# Side-chain changes in a minibinder against a bacterial dehydratase

The binder covered a surface of its target, a bacterial protein dehydratase, where an exposed strand edge ran beside a largely hydrophobic patch of helices and loops, with arginines around the rim. All structures and binding outcomes described here were computed, and none came from an assay.

Target sequence: MSDAPNGLKPDELKNVKAGDRIPEWDMPSVRPERMRTMAAILRDPNPVHWDKRVVAARGLGEHTINQGPLGLSYMVNMLHAWAGPTCVRRLVMRFPLPVFDGDHIIAQGRVTAARSEGGKRFADCEIWLHREGTANPLEGEATIELPA

Starting binder, 94 residues: SVLSEKELRKFFSFFQEMQFEGGAELIIEKVDNPDDEIDVEKLKKQGYEVDKDPSLTEKDRSRIIIKLPSGKPLALIVPSANEFLIMLRKLMNQ

A model of the two together, with the target as the first chain:
Amino acid sequence: MSDAPNGLKPDELKNVKAGDRIPEWDMPSVRPERMRTMAAILRDPNPVHWDKRVVAARGLGEHTINQGPLGLSYMVNMLHAWAGPTCVRRLVMRFPLPVFDGDHIIAQGRVTAARSEGGKRFADCEIWLHREGTANPLEGEATIELPA
Amino acid sequence: SVLSEKELRKFFSFFQEMQFEGGAELIIEKVDNPDDEIDVEKLKKQGYEVDKDPSLTEKDRSRIIIKLPSGKPLALIVPSANEFLIMLRKLMNQ
């Protein structure tokens, strides 16, 4: 816990610049058991999260639909792994497409600008959730406070 | 310091009732001067449903905004977006 993973040390964040890619966070297969657990924790009555017949009846596909907060958590995993648990200054997230159980999705991002303001350093980032063969199910922006 | 269970359920309820046609937009931000940037009456006049603990007067306040394709947008005024995001990740790693 005291040691960061290789490649994520604070001094590597000193040279962040526009064009840099954020280290990815990979979810090889969205887990239907986690979706059911999340629905229970949230007391969510929407059956699209656990009943694929309801999803199909609504014309949304043949797989159950991931909860938005669960999808958001993959993006936050990426950002926190990169720049720490207090790094998010601003986060904008849009949800253009559903994420389905079993999807292989990869959180990705790119620094669009590095700037200093008020004695602090920031990275403005474009971020998204990648799925092969489709448009991105999640997309947005982040402003990340970098360590001094 | 910690988001109330009521605030969390309200956030998730709004988010989970959304349709994916056009999608929701979620905005989480730390506000440098929350008294100047988070005017509850102004947000209400702009059509937001606003949820703010009346005891919150400290700096480093954050807001969580959910814009829906239809219906009223939600603005939650919370002590710390950082704590919310950490909690979200912990729920995912249970």
């Amino acid at each position: 816990m005291s040691d960061a993973p290789n490649g994520l040390k604070p001094d590597e964040l000193k040279n962040v610049k526009a064009g840099d890619r954020i280290p990815e966070w990979d979810m090889p297969s969205v887990r239907p058991e986690r979706m059911r657990t999340m629905a229970a924790i949230l007391r969510d009555p929407n059956p699209v999260h656990w009943d694929k017949r309801v999803v199909a009846a609504r014309g949304l596909g043949e797989h159950t639909i991931n909860q938005g907060p669960l999808g958001l958590s993959y993006m936050v995993n990426m950002l926190h792994a990169w720049a720490g648990p207090t790094c998010v200054r601003r986060l904008v997230m849009r949800f253009p497409l559903p994420v389905f159980d079993g999807d292989h999705i990869i959180a990705q991002g790119r620094v669009t600008a590095a700037r200093s303001e008020g004695g602090k350093r920031f990275a403005d980032c474009e971020i998204w959730l990648h799925r092969e063969g489709t448009a991105n199910p999640l997309e947005g922006e982040a402003t990340i406070e970098l360590p001094a | 310091s910690v988001l109330s269970e009521k605030e969390l359920r309200k956030f998730f309820s709004f988010f989970q009732e959304m349709q994916f046609e056009g999608g929701a937009e979620l905005i989480i931000e730390k506000v440098d001067n929350p008294d100047d940037e988070i005017d509850v009456e102004k947000l209400k006049k702009q059509g937001y449903e606003v949820d703010k603990d009346p005891s919150l007067t400290e700096k480093d306040r954050s807001r969580i905004i959910i814009k829906l394709p239809s219906g009223k947008p939600l603005a939650l005024i919370v002590p710390s977006a950082n704590e919310f995001l950490i909690m979200l990740r912990k729920l995912m790693n249970q």

The binder's first strand paired with the target's strand from Arg89 to Met93. Its first helix lay over target Leu42, Pro69 and Phe95, and its fourth helix followed the target helix carrying Leu72, Ser73 and Val76.

## Trial 1: Asn93 to Tyr

For the Asn93 to Tyr variant, predicted binding stayed about the same. Binder Asn93, at the end of the fourth helix, only grazed target Arg34, whereas the tyrosine made a backbone hydrogen bond to it. That bond and some reshuffling elsewhere brought no net benefit, so the starting design stood.

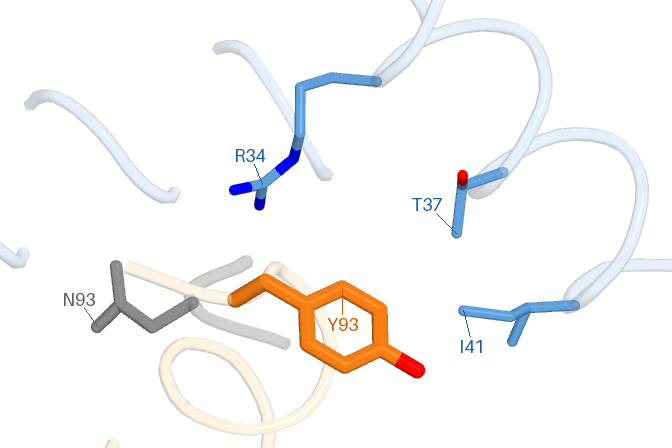
Asn93 to Tyr, with the old side chain gray, the new one orange, and target Arg34, Thr37 and Ile41 blue. Dashes in these pictures mark polar contacts in a single prediction; only those that persist from model to model count as bonds in the text.

## Trial 2: Leu91 to Gln

When it came to binder Leu91 to Gln, modelled binding remained roughly where it was. Both residues made a backbone hydrogen bond from the fourth helix to target Arg34, which may explain why a polar side chain was tolerated. The change was not kept.

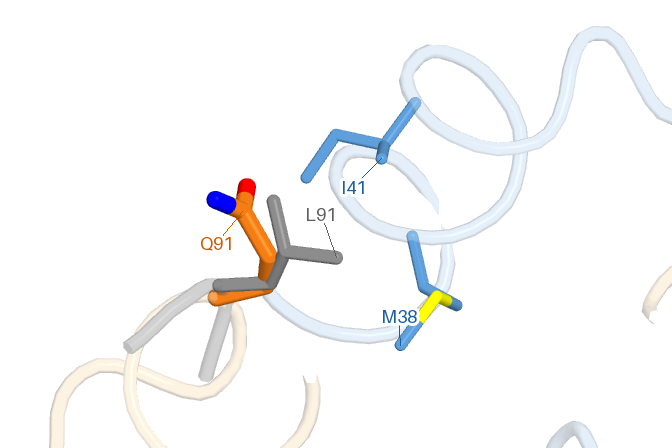
Binder Leu91 to Gln, with target Met38 and Ile41.

## Trial 3: Leu88 to Asn

Next came Leu88 to Asn, which was predicted to hurt binding badly. From the fourth helix, the leucine had rested against target Pro69, Leu72 and Ser73. The variant could not be placed reliably, but a short polar amide was presumably a poor cover for this mostly nonpolar patch.

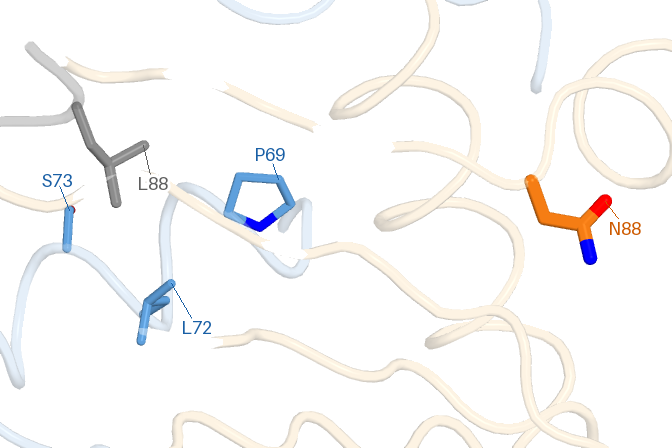
Leu88 to Asn, overlaid on the earlier pose, with target Pro69, Leu72 and Ser73.

## Trial 4: Ile28 to Val

Computed affinity following Ile28 to Val turned out essentially unchanged. This first-strand residue kept its main-chain hydrogen bond to target Leu91 but lost its side-chain contact there. Valine, also hydrophobic and beta-branched, probably supported the strand about as well. The design retained isoleucine.

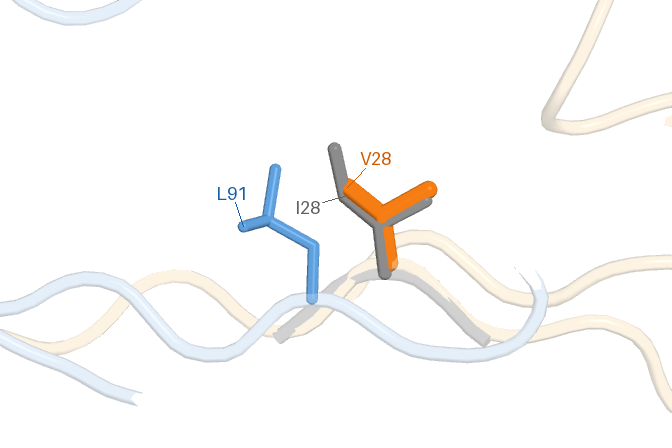
Ile28 to Val, with target Leu91.

## Trial 5: Leu88 to Lys

After Leu88 to Lys, predicted binding moved downward from the best design so far. The lysine still touched target Pro69 and hydrogen-bonded to its backbone, but gave up the leucine's contacts with Leu72 and Ser73. Together with the asparagine result, this suggested that the site preferred a hydrophobic side chain.

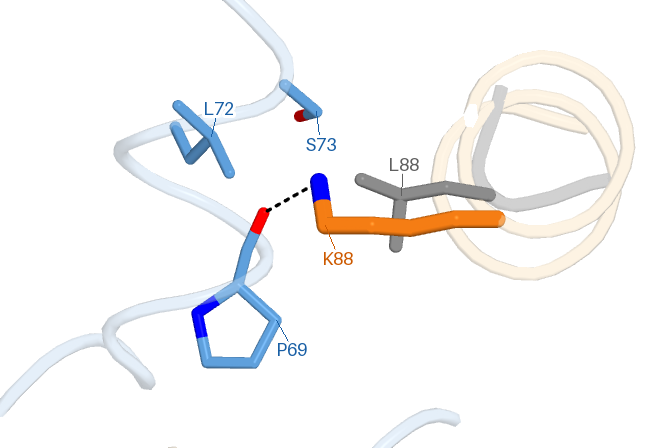
Leu88 to Lys, with target Pro69, Leu72 and Ser73.

## Trial 6: Glu29 to Leu

After Glu29 to Leu, the expected affinity was far lower. The glutamate, on the binder's first strand, had lain along target Arg90 and formed a salt bridge with it. No dependable bound structure emerged for the variant, though losing that charge pair was a likely cause.

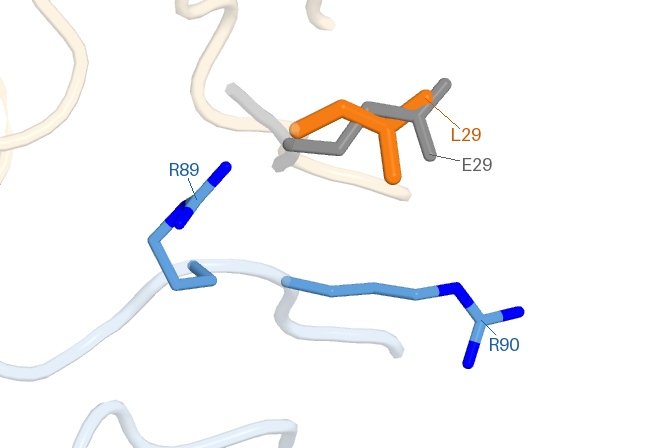
Glu29 to Leu, with target Arg89 and Arg90.

## Trial 7: Ala24 to Gly

For the Ala24 to Gly variant, binding was predicted to improve. In the loop before the binder's first strand, alanine had brushed target Met93, Arg94 and Phe95, and glycine brushed only the first two. Binder Met92 gained contact with target Pro69, while binder Leu88 lost Pro69 and Ser73 and binder Phe20 lost target Ile65.

These contacts did not explain the gain, although glycine's backbone freedom may have eased the turn into the strand. The change was carried forward.

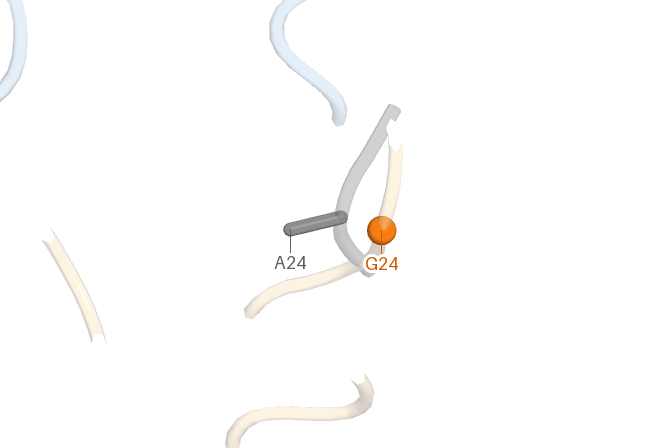
Ala24 to Gly, with the old binder overlaid on the new pose and no target residue near enough to draw.

## Trial 8: Gln16 to His

With Gln16 to His, modelled binding got worse. In the best design so far, this first-helix glutamine lay against target Ile65. Histidine instead met target Asn46 and hydrogen-bonded to it, while binder Arg9 came close to the like-charged target Arg43. The new bond apparently did not pay for the rearrangement.

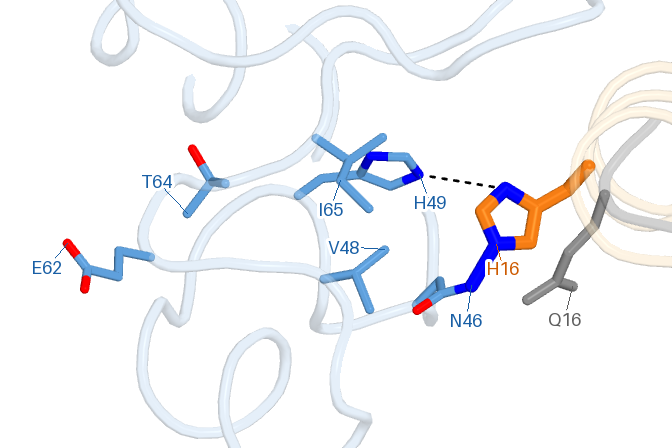
Gln16 to His, with target residues including Asn46, His49 and Ile65.

## Trial 9: Ile86 to Leu

Next came Ile86 to Leu, which made little difference to predicted binding. This fourth-helix residue exchanged contact with target Pro85 for a glancing approach to target His80, so the Pro85 contact seemed to contribute little. Isoleucine stayed.

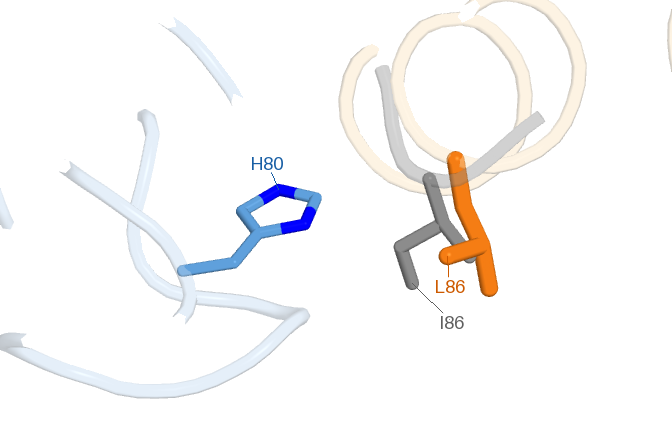
Ile86 to Leu, with the old binder overlaid on the new pose, beside target His80.

## Trial 10: Leu8 to Asp

Computed affinity following Leu8 to Asp turned out much lower. The first-helix leucine had only skimmed target Trp50, and the aspartate found no lasting partner. Yet the binder shifted, and its fourth helix lost the hydrogen bond from Arg89 to target Asn77 and the contact from Met92 to target Pro69. Such distant effects suggested that Leu8 helped hold the binder's own fold, a job poorly suited to a carboxylate.

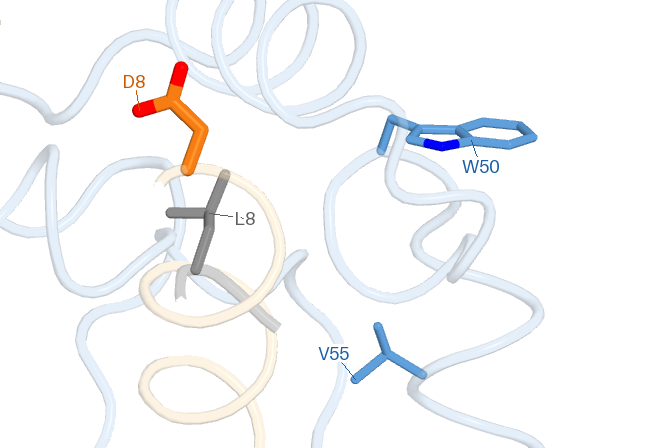
Leu8 to Asp, with target Trp50 and Val55.

## Trial 11: Glu29 to Trp

After Glu29 to Trp, predicted binding fell far below that of the best design so far. Tryptophan still lay against target Arg90 but could not form the salt bridge, and a new one between binder Glu5 and target Arg43 did not compensate. As with leucine, the missing negative charge seemed to be the problem.

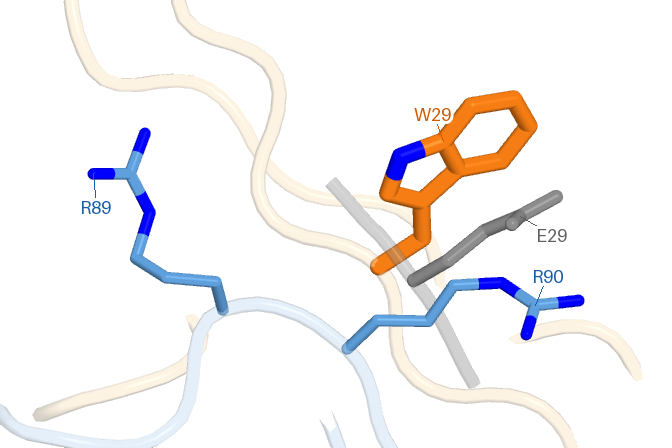
Glu29 to Trp, with target Arg89 and Arg90.

## Trial 12: Ile28 to Leu

After Ile28 to Leu, the expected affinity was lower. Leucine kept the main-chain bond to target Leu91 and lost the side-chain contact. Valine had done the same without penalty, albeit before Gly24 was introduced, so that loss alone was an unlikely explanation. The difference may have been beta-branching, which favors strands and which leucine lacks.

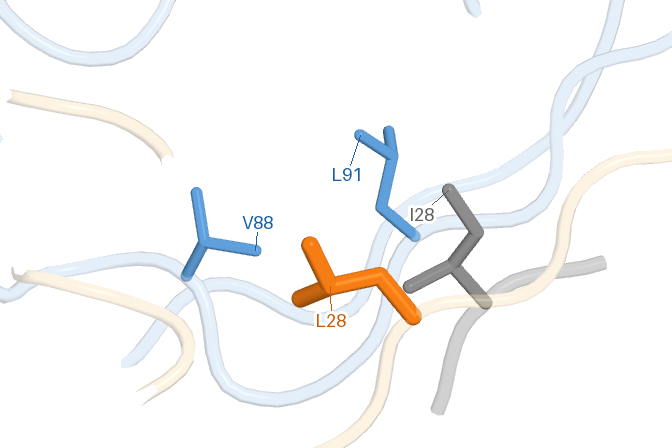
Ile28 to Leu, with target Val88 and Leu91.

## Trial 13: Phe15 to Trp

For the Phe15 to Trp variant, binding was predicted to deteriorate. From the first helix, phenylalanine had nestled against target Gly68, Pro69 and Phe95. Tryptophan kept those neighbors and also reached target Leu72. The added contact did not help, perhaps because the larger rigid ring crowded the site.

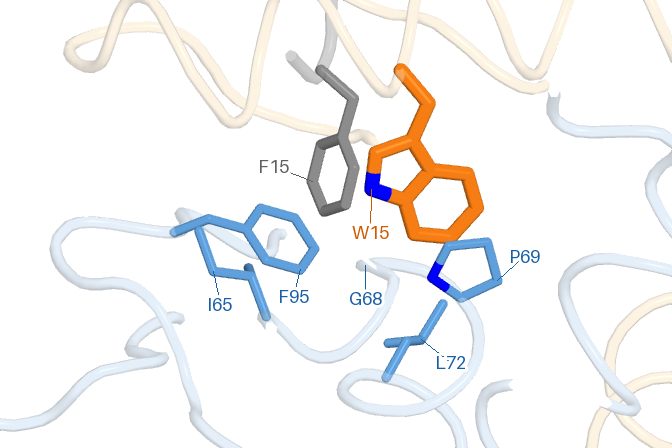
Phe15 to Trp, with target Ile65, Gly68, Pro69, Leu72 and Phe95.

## Trial 14: Met18 to Tyr

When it came to Met18 to Tyr, modelled binding got worse. The first-helix methionine had leaned on target Phe95, whereas tyrosine made no consistent contact with the target. A flexible side chain could probably reach that ring where a stiff phenol could not.

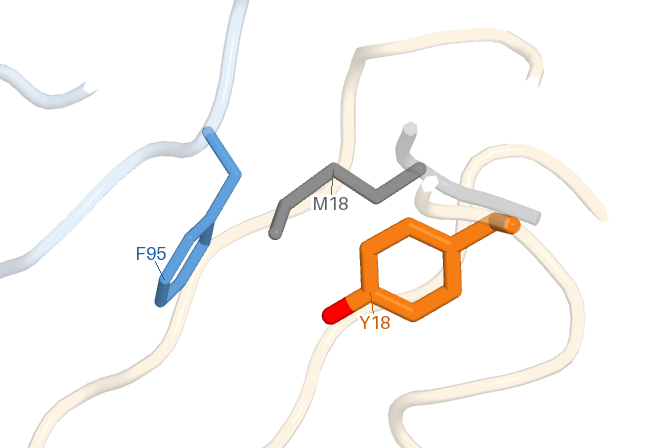
Met18 to Tyr, with target Phe95.

## Trial 15: Phe15 to Met

Next came Phe15 to Met, which helped predicted binding. Methionine kept the contacts with target Gly68, Pro69 and Phe95. Elsewhere, binder Gln16 gained a hydrogen bond to target His49, and binder Leu85 reached target Leu91. Given the tryptophan result, a slimmer, more pliable side chain plausibly let the surrounding interface settle. The change was carried forward alongside Gly24.

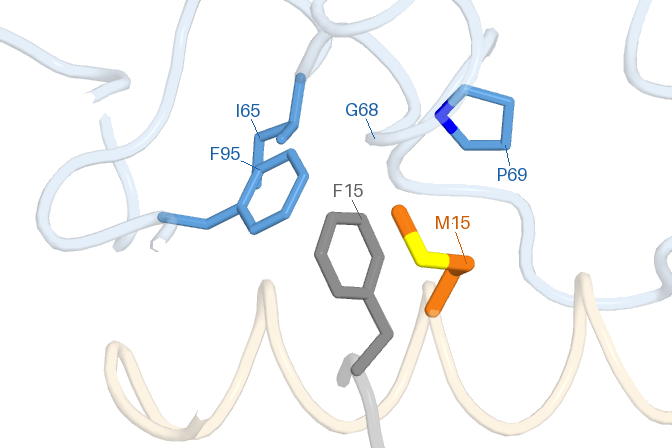
Phe15 to Met, with target Ile65, Gly68, Pro69 and Phe95.

## Trial 16: Ile28 to Lys

Computed affinity following Ile28 to Lys turned out far lower. Isoleucine had met target Leu91 through both backbone and side chain, and the variant's placement was too uncertain to interpret. Lysine probably put a charge into a hydrophobic seam while also removing the beta-branch.

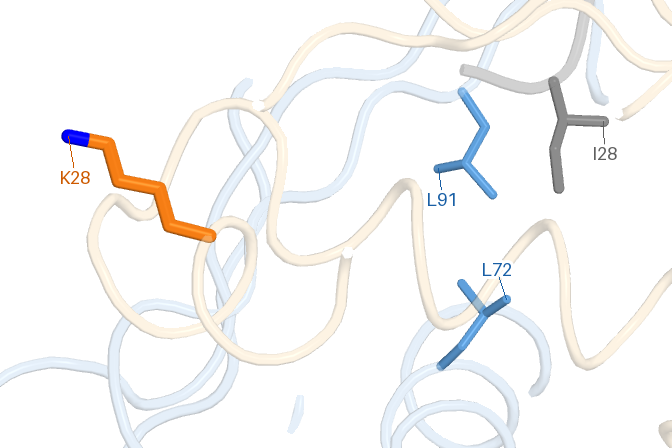
Ile28 to Lys, overlaid on the earlier pose, with target Leu72 and Leu91.

## The design with Ala24 to Gly and Phe15 to Met

The best design overall carried Ala24 to Gly and Phe15 to Met. It was predicted to bind far better than the start, with a confidently modelled interface.

Final sequence: SVLSEKELRKFFSFMQEMQFEGGGELIIEKVDNPDDEIDVEKLKKQGYEVDKDPSLTEKDRSRIIIKLPSGKPLALIVPSANEFLIMLRKLMNQ

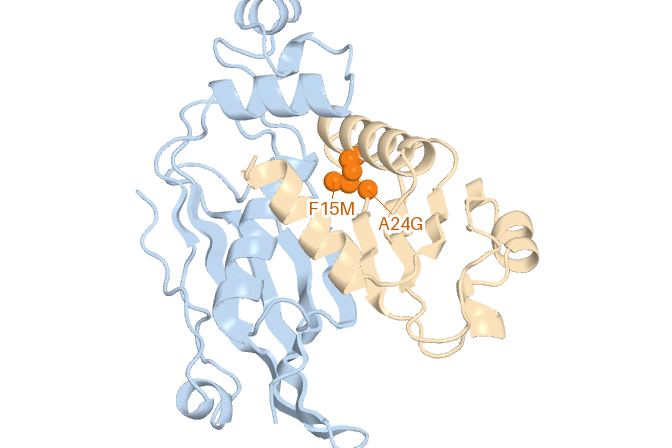
The whole final complex, with the target pale blue, the binder pale orange, and the changes Ala24 to Gly and Phe15 to Met as orange spheres.

## What the predictions favored

The predictions favored a binder strand paired with the target's edge through the backbones of Leu26, Ile28 and Lys30. Position 28 did best with a beta-branched hydrophobic residue, and the preceding loop preferred glycine to alanine at 24. Binder Glu25, Glu29 and Asp32 met target Arg94, Arg90 and Arg89, respectively, although only Glu29 was tested.

On the binder's first helix, flexible methionines at 15 and 18 suited the surface around target Phe95, and Leu8 mattered despite hardly reaching the target. On its fourth helix, leucine was favored at 88, against target Leu72. Binder Leu85, Arg89 and Met92 added contacts but were never varied, while positions 86, 91 and 93 each tolerated the one change tried.

The changes to avoid, by these predictions, were polar or charged residues at binder positions 8, 28 and 88, leucine at 28, loss of the acid at 29, and bulky aromatic rings at 15 and 18. Histidine was also a poorer choice than glutamine at 16.